The target was a ubiquitin-like domain-containing protein from Hymenoptera.

Target sequence: MKVIVKKLQGKECVVDILPSETVLELKHKVSDLLGIDVPQQRLLLTGKTLADENPLSFYPGIKDGSKLNLLVIKKAEEGSSEARSLPQQKAGIHLLREEVSRVLRHYYTVSETESIVNELIKDLKNKVNNLSYDDLERLATALLQDQENVA

Starting minibinder sequence: NGAESEEEKQERLLAMIMLKLIMMSLRKILRKFARRNGKGGIDVDRVMKDVYKRLSGMRSMLYMTFIELMNAQ

Structure prediction before any mutation:
């Protein structure tokens, strides 16, 4: 079957692959076609991250002509994979909580701030996990246009 | 100053998307909170400006938040 893999706001490729082949094998083929290292690839089907060990047939939404988003993940500390295993990789959400709470505490109580931040994280998780292929591209296009207008 | 690498472009795009989602979600939550809890005296627009100012320069945190949320299935 043929699948279409498109880098967010970038090039796409058409990959010939069997449903019995794994996501990891798909990533190797994408690497050959687009020149993106396998460890830097995050493949998405309708907001769902595809796991390397699963065959494509594990995902019922993948069939001939399916479109997948490709996100290029930043290398941790430029090429040292052992060093990138530090626990602070979970610091994104934690730091977001701290920074938003710091601002909100000027306006709300501790209890109110915690409630707002908890609801924020819950809503963001839901939004991110439900971003379609088209939603991601549409958001990126709009934001790049806004950035151009600032120049 | 220097050309932005493909990795840096992707980090910037994901950080921009994350910031947009944060601002949209937070505004909705604060407006609902104001009605539900009688906090109509708090200027939501001012709160949002302060949050934006604090977060807009935090590219790495925004990027990592997006990555972490995608992993939190």
């Amino acid at each position: 079957m043929k699948v279409i893999v498109k880098k967010l706001q970038g090039k796409e490729c058409v990959v010939d692959i069997l449903p019995s082949e794994t996501v990891l094998e798909l990533k190797h083929k994408v690497s050959d076609l687009l020149g993106i290292d396998v460890p830097q690839q995050r493949l998405l089907l309708t907001g769902k991250t595809l796991a390397d060990e699963n065959p494509l047939s594990f995902y019922p939404g993948i069939k001939d002509g399916s479109k997948l988003n490709l996100l290029v993940i930043k290398k941790a500390e430029e090429g040292s994979s052992e060093a990138r295993s530090l626990p602070q990789q979970k610091a994104g959400i934690h730091l977001l909580r701290e920074e938003v709470s710091r601002v909100l505490r000027h306006y709300y109580t501790v209890s109110e701030t915690e409630s707002i931040v908890n609801e924020l994280i819950k809503d963001l998780k839901n939004k991110v996990n439900n971003l379609s292929y088209d939603d991601l591209e549409r958001l990126a296009t709009a934001l790049l246009q806004d950035q151009e207008n600032v120049a | 100053n220097g050309a932005e690498s493909e990795e840096e472009k992707q980090e910037r795009l994901l950080a921009m998307i994350m910031l947009k989602l944060i601002m949209m979600s937070l505004r909705k939550i604060l407006r609902k909170f104001a009605r539900r809890n009688g906090k109509g005296g708090i200027d939501v627009d001012r709160v949002m400006k302060d949050v934006y100012k604090r977060l807009s320069g935090m590219r790495s945190m925004l990027y990592m938040t997006f990555i972490e949320l995608m992993n939190a299935q």

All structures and changes in binding described here were predicted by computation, not measured.

## Round 1

Versus the parent sequence, glutamate in place of Arg46 with serine in place of Ala72 was predicted to bind equally well. In the binder's second helix, Glu46 lay against target Tyr107 as arginine had, suggesting that this contact did not depend on charge. Ser72, in the terminal loop, only grazed target Lys125 and Asn129, like alanine. Neither substitution was kept.

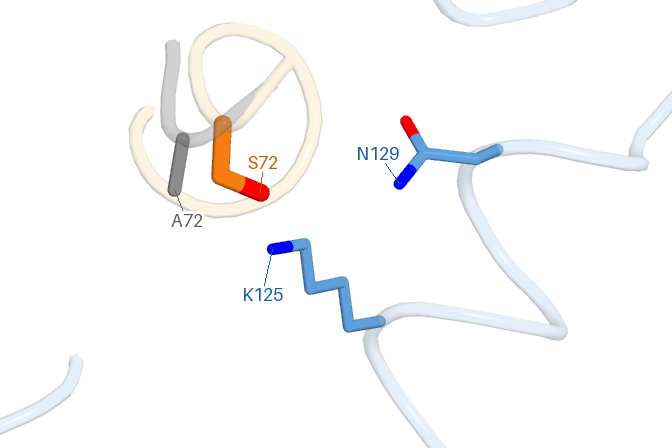
Serine in place of Ala72 near Lys125 and Asn129, with the old side chain gray, the new one orange and target residues blue. Each close-up shows one of several predicted models, with close polar atoms joined by dashes; the text goes by what most predictions agree on, which may be fewer bonds.

## Round 2

With aspartate in place of Asn71 and serine in place of Ala72, predicted binding was stronger than for the parent sequence. Asn71, in the terminal loop, had hydrogen-bonded to target Arg42. The negatively charged aspartate formed a salt bridge there and added a hydrogen bond to target Thr49. Ser72 remained peripheral, so Asp71 was the likelier cause, although it was never tested alone. Both entered the parent sequence.

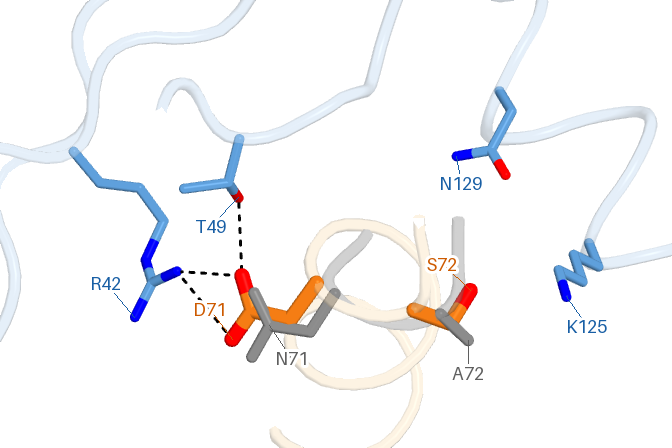
Aspartate in place of Asn71 and serine in place of Ala72, with target Arg42, Thr49, Lys125 and Asn129.

## Round 3

Once given isoleucine in place of Leu55, methionine in place of Ile67 and asparagine in place of Gln73, the binder was predicted to bind as before. In the second helix, Ile55 gave up leucine's packing against target Leu96 and Val100 for glancing contacts. Met67, in the third helix, still rested on target Arg42, while the shorter Asn73 lost target Lys48 and Asn129. The lost contacts appeared dispensable, and the parent sequence stood.

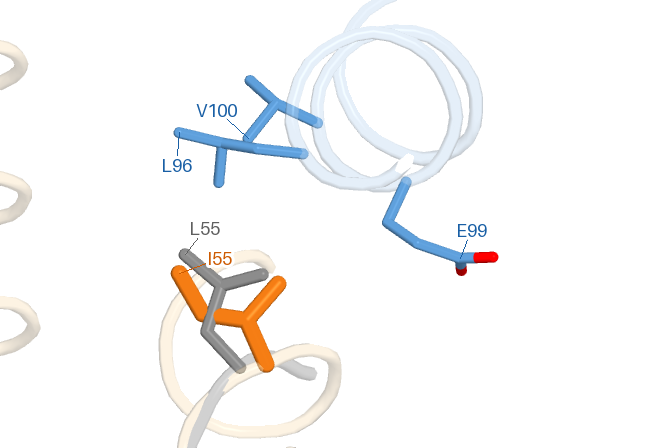
Isoleucine in place of Leu55, with target Leu96, Glu99 and Val100.

## Round 4

Judged against the parent sequence, isoleucine in place of Leu13 with arginine in place of Lys39 conferred no change in predicted binding. Leu13, in the first helix, had nestled among target Leu8, Gln9, Ala140 and Leu144; the similarly hydrophobic isoleucine kept all but Leu8. Arg39, in a loop, preserved the salt bridge to target Glu112. Neither was retained.

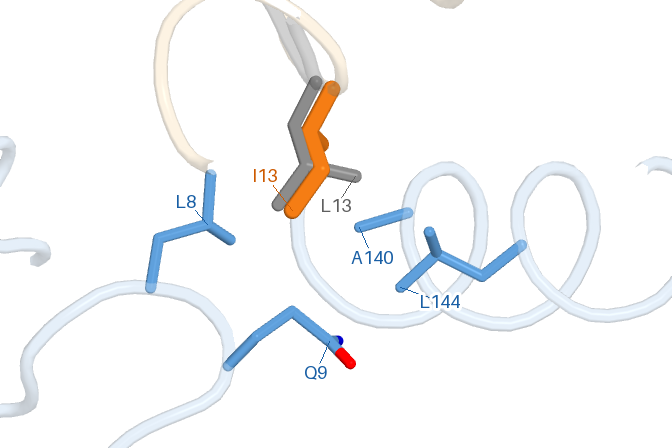
Isoleucine in place of Leu13, with target Leu8, Gln9, Ala140 and Leu144.

## Round 5

Glutamate in place of Leu13 and serine in place of Lys32 likely made a poorer binder than the parent sequence, by prediction. Glu13 touched only target Gln9, plausibly because a charge suited the nonpolar patch badly. Ser32, further along the first helix, lost the salt bridge to target Glu119, although binder Arg36 took it up. Either substitution could have been responsible, and both were dropped.

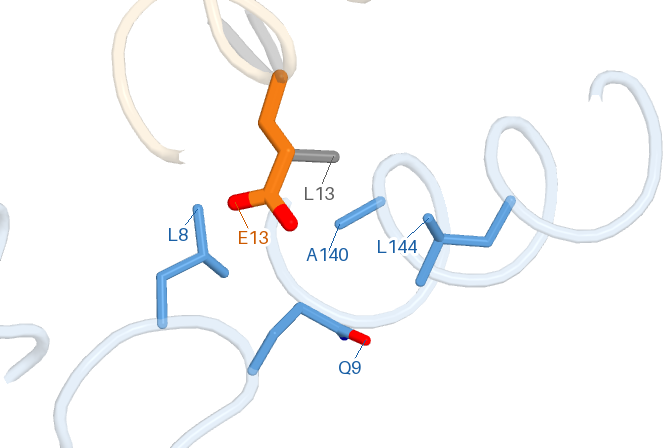
Glutamate in place of Leu13, with target Leu8, Gln9, Ala140 and Leu144.

## Round 6

The predicted consequence of phenylalanine in place of Leu14 and lysine in place of Leu55 was preserved binding. The larger Phe14, in the first helix, reached target Leu8 as well as Leu71. Lys55 withdrew from the hydrophobic target residues Leu96 and Val100. Gain and loss may have cancelled, or both may have been minor. The parent sequence was unchanged.

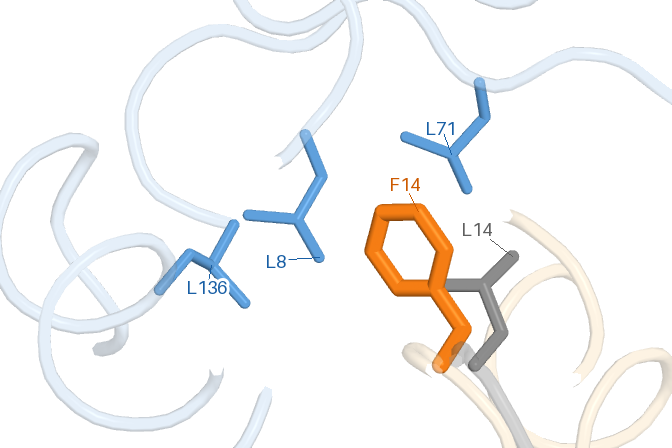
Phenylalanine in place of Leu14, with target Leu8, Leu71 and Leu136.

## Round 7

Versus the parent sequence, asparagine in place of Leu14 with serine in place of Arg54 was predicted to bind just as well. Polar Asn14 only brushed target Leu8 and Leu71. In the second helix, Ser54 traded a salt bridge with target Glu99 for a hydrogen bond and lost target Val103. It also removed a positive charge near target Arg102, which may have compensated. The pair was set aside.

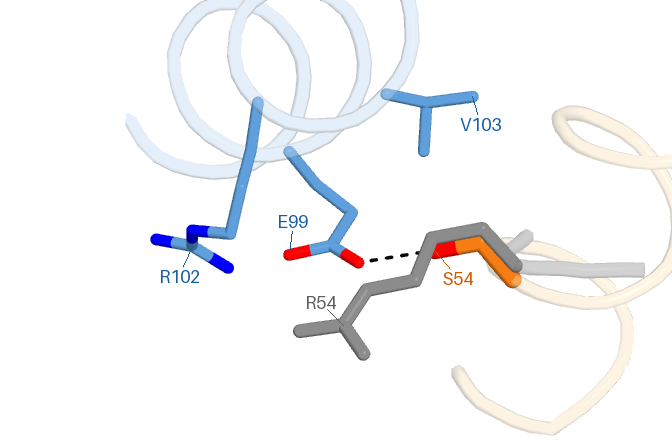
Serine in place of Arg54, with target Glu99, Arg102 and Val103.

## Round 8

With glutamine in place of Met64 and asparagine in place of Gln73, predicted binding was about the same as for the parent sequence. Gln64, in the third helix, settled against target Gly92, which methionine had only skimmed. The terminal Asn73 lost target Asn129 and hardly reached Lys48. These shifts seemed to matter little, and neither substitution was kept.

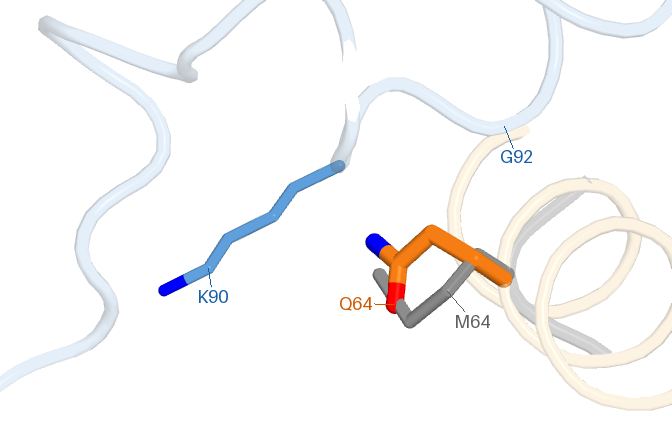
Glutamine in place of Met64, with target Lys90 and Gly92.

## Round 9

Once valine in place of Leu13 and methionine in place of Leu14 were introduced, the modelled binder held the target as before. The smaller Val13 lost target Leu8 and Gln9 but still covered Ala140 and Leu144, suggesting that a compact aliphatic group sufficed. Met14 lay against target Leu71 as leucine had. The parent sequence stayed.

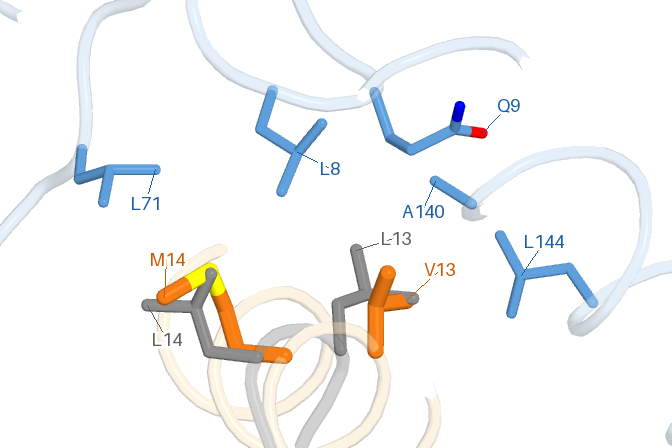
Valine in place of Leu13 and methionine in place of Leu14, with target Leu8, Gln9, Leu71, Ala140 and Leu144.

## Round 10

Judged against the parent sequence, glutamine in place of Leu13 with leucine in place of Lys28 conferred diminished predicted binding. Gln13 lost target Ala140 and Leu144 and made only faint contacts, hinting that even an uncharged polar group fitted poorly. Leu28, in the first helix, escaped the like charge of target Lys127 but forfeited the salt bridge to Asp123. The effects could not be separated, and both were discarded.

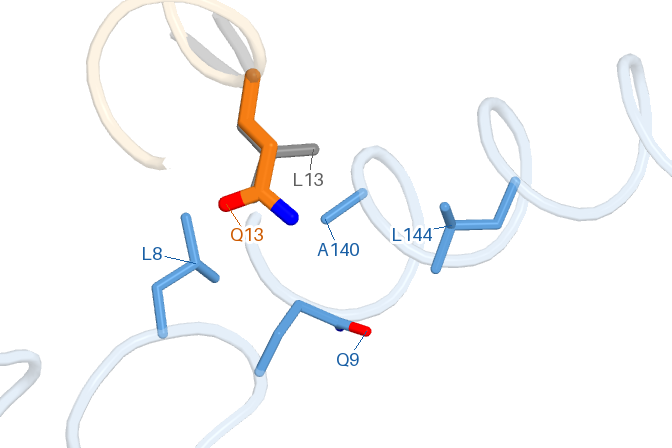
Glutamine in place of Leu13, with target Leu8, Gln9, Ala140 and Leu144.

## Round 11

Glycine in place of Ala3, methionine in place of Ile67 and asparagine in place of Gln73 gave a binder predicted to be on par with the parent sequence. Position 3, in the opening loop, had no lasting target contact either way. Met67 added packing against target Leu71 and a hydrogen bond from its backbone to target Arg42, while Asn73 again lost target Lys48 and Asn129. None was carried forward.

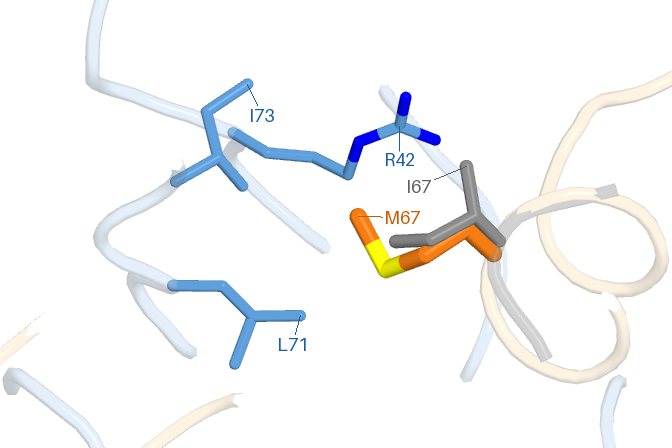
Methionine in place of Ile67, with target Arg42, Leu71 and Ile73.

## Round 12

The computed consequence of aspartate in place of Glu6 and serine in place of Gln10 was unchanged binding. Near the start of the first helix, Asp6 kept the salt bridge to target Lys7 and also touched Val72. Ser10 hydrogen-bonded to the backbone of target Val72, whereas glutamine had reached that of Leu8. This looked like an even exchange, and the parent sequence stood.

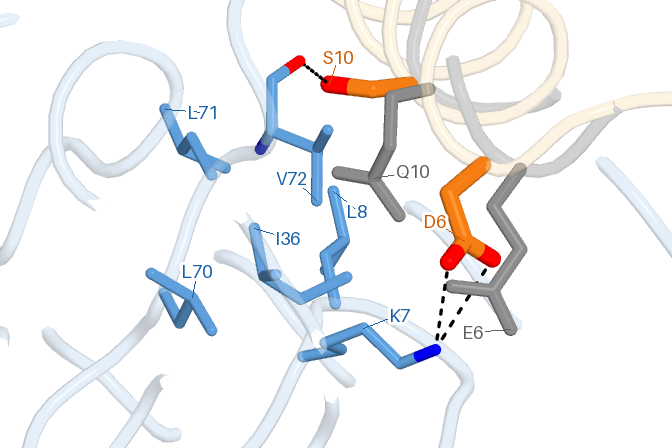
Serine in place of Gln10 and aspartate in place of Glu6, with target Lys7, Leu8, Leu71 and Val72.

## Round 13

Versus the parent sequence, glutamate in place of Lys9, glutamine in place of Glu11 and threonine in place of Ser72 were together predicted to bind equally well. Neither Glu9 nor Thr72 engaged the target steadily. Gln11, in the first helix, lost the salt bridge to target Lys74, which therefore seemed expendable. None was adopted.

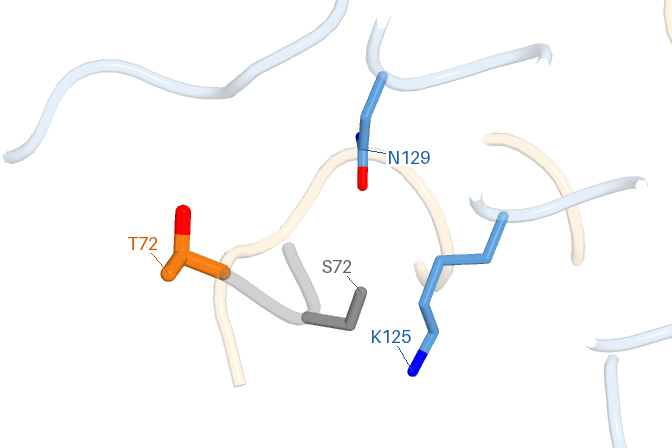
Threonine in place of Ser72, with target Lys125 and Asn129.

## Round 14

With phenylalanine in place of Leu13 and aspartate in place of Lys32, predicted binding was weaker than for the parent sequence. Phe13 kept target Gln9 and Leu144 but lost Leu8 and Ala140, perhaps because the ring was too bulky. Asp32 lost the bridge to target Glu119, which binder Arg36 again picked up, and binder Lys28 parted from target Asp123. Either substitution might explain the decline; neither was kept.

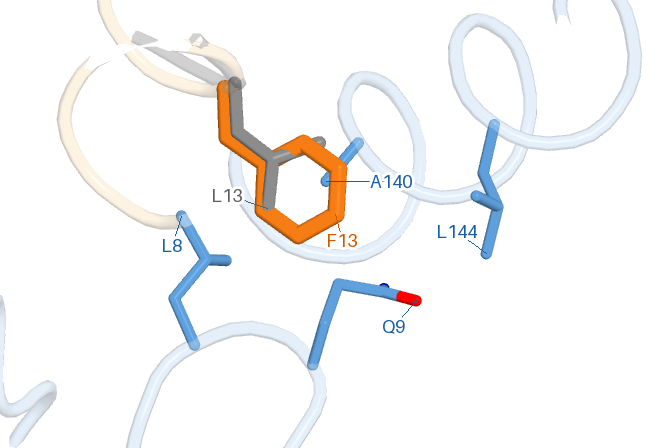
Phenylalanine in place of Leu13, with target Leu8, Gln9, Ala140 and Leu144.

## Round 15

Once given proline in place of Leu13, leucine in place of Phe33 and histidine in place of Val47, the binder was predicted to bind more loosely. Pro13 kept target Ala140 and Leu144, as valine had, but proline tends to disrupt helices. Leu33, late in the first helix, lost target Glu112. His47, in the second, added a hydrogen bond to target Tyr108. Meanwhile, binder Ile42 left target Tyr107 and Tyr108, and binder Lys39 lost its salt bridge, suggesting a displaced loop. No single cause could be assigned, and the variant was dropped.

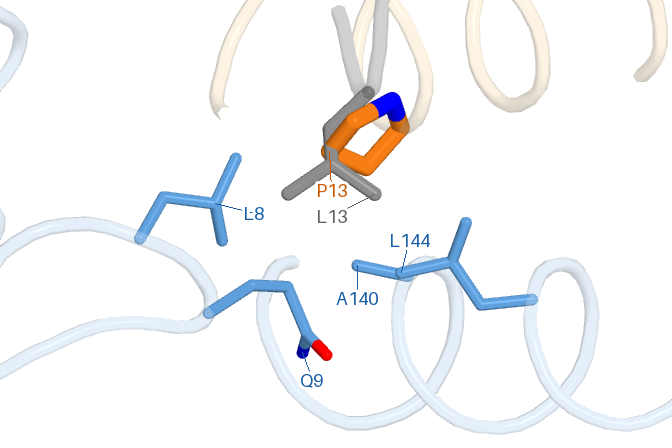
Proline in place of Leu13, with target Leu8, Gln9, Ala140 and Leu144.

## Round 16

Judged against the parent sequence, serine in place of Gln10 with histidine in place of Arg12 conferred no predicted change in binding. Ser10 again switched its hydrogen bond from the backbone of target Leu8 to that of Val72. His12, in the first helix, maintained the hydrogen bond to target Gln147, which apparently did not need arginine. The parent sequence remained.

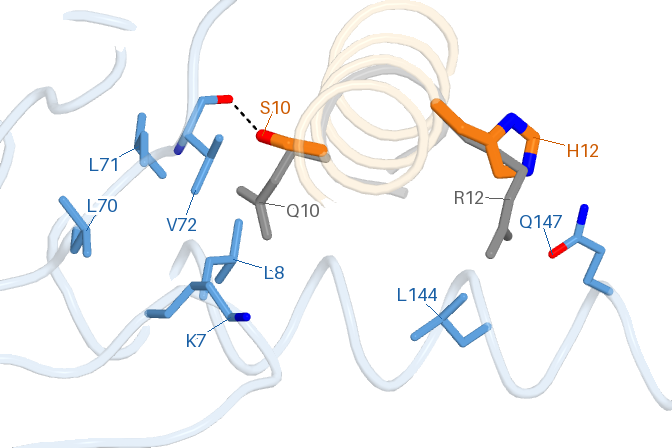
Serine in place of Gln10 and histidine in place of Arg12, with target Leu8, Val72, Leu144 and Gln147.

## Round 17

Aspartate in place of Glu6 and arginine in place of Lys39 yielded a binder expected to match the parent sequence. The respective salt bridges to target Lys7 and Glu112 survived, suggesting that charge mattered more than side-chain length. Neither was retained.

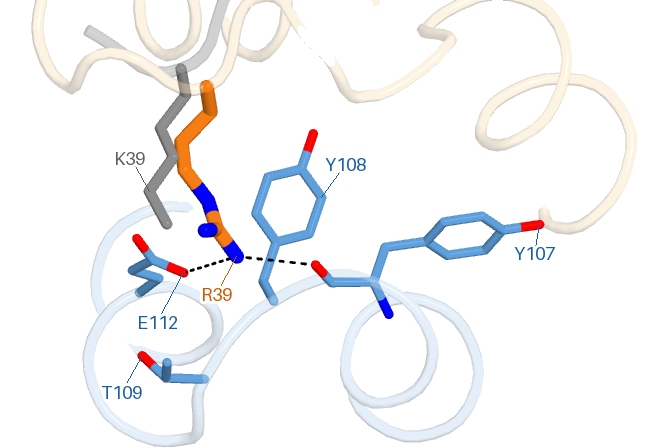
Arginine in place of Lys39, with target Tyr107, Tyr108, Thr109 and Glu112.

## Round 18

The predicted consequence of arginine in place of Lys9, threonine in place of Gln10 and methionine in place of Ile67 was strengthened binding. Arg9 only brushed target Gln9 and Leu144. Thr10 hydrogen-bonded to the backbone of target Val72, as serine had, but also packed against target Leu71, plausibly through its extra methyl group. Met67 reached target Ile73 as well as Arg42. Methionine had brought no gain in earlier combinations, so Thr10 was a reasonable but unproven explanation. All three entered the parent sequence.

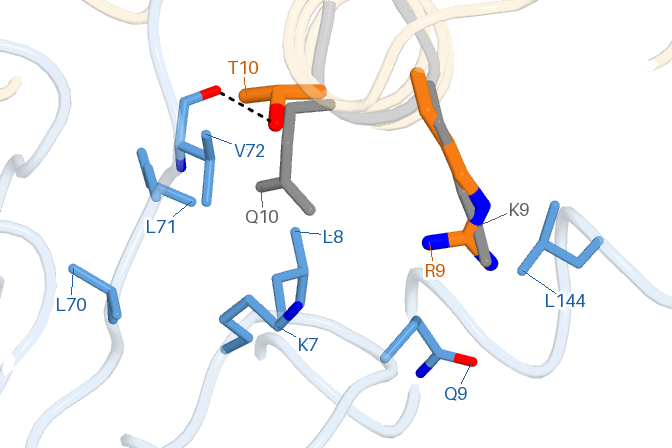
Threonine in place of Gln10 and arginine in place of Lys9, with target Leu8, Gln9, Leu71, Val72 and Leu144.

## Round 19

Versus the updated parent sequence, alanine in place of Arg9, arginine in place of Lys20 and isoleucine in place of Leu55 were together predicted to bind equally well. Ala9 made no lasting contact, suggesting that arginine had added little. Arg20, in the first helix, lost target Leu139 and only grazed Leu143, and Ile55 loosened its contact with target Leu96. Binder Thr10 also lost target Leu71, so that contact alone seemed unlikely to explain the previous gain. None was kept.

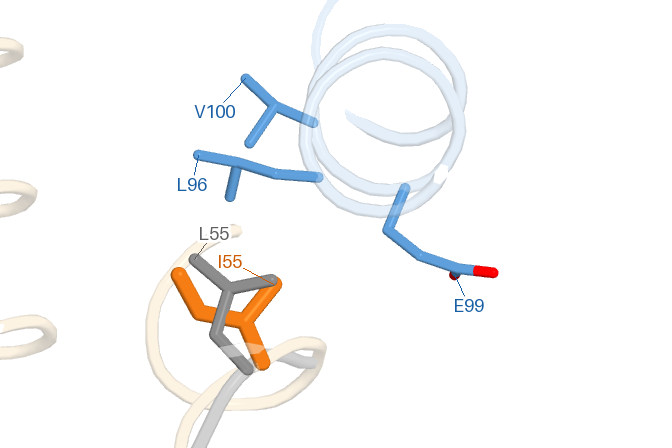
Isoleucine in place of Leu55, with target Leu96, Glu99 and Val100.

## What the predictions favored

The best design came from round 18 and differed from the start by Arg9, Thr10, Met67, Asp71 and Ser72. It was predicted to bind far better than the starting minibinder, with a confidently modelled interface.

Final sequence: NGAESEEERTERLLAMIMLKLIMMSLRKILRKFARRNGKGGIDVDRVMKDVYKRLSGMRSMLYMTFMELMDSQ

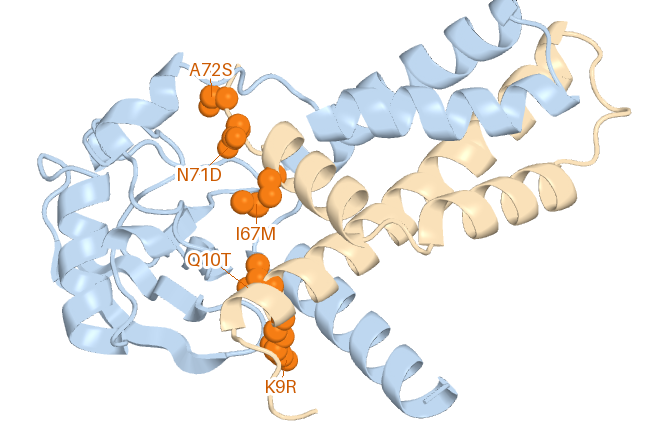
The final complex, with the target pale blue, the binder pale orange and side chains that differ from the start as orange spheres.

The modelled interface rested on a broad hydrophobic face. Binder Ile17, Ile22, Ile29, Phe66, Leu69 and Met70, none of them varied, covered target residues including Leu143, Leu96, Leu120, Val128, Leu124 and Leu44. Binder Phe33, Ile42 and Val47 gathered around target Tyr108.

The predictions favored an aliphatic side chain at binder position 13, whether leucine, isoleucine or valine. The gains came with an acid at 71 facing target Arg42, and with threonine at 10 beside target Val72 together with methionine at 67. An acid at 6 and a base at 39 kept their salt bridges with either side chain tried, while positions 9, 14, 55 and 72 tolerated varied chemistry.

The predictions argued against glutamate, glutamine, phenylalanine or proline at binder position 13, and against removing Lys28 or Lys32, which paired with target Asp123 and Glu119. Every decline combined a substitution at 13 with others, however, so these cautions apply most firmly to the combinations tested.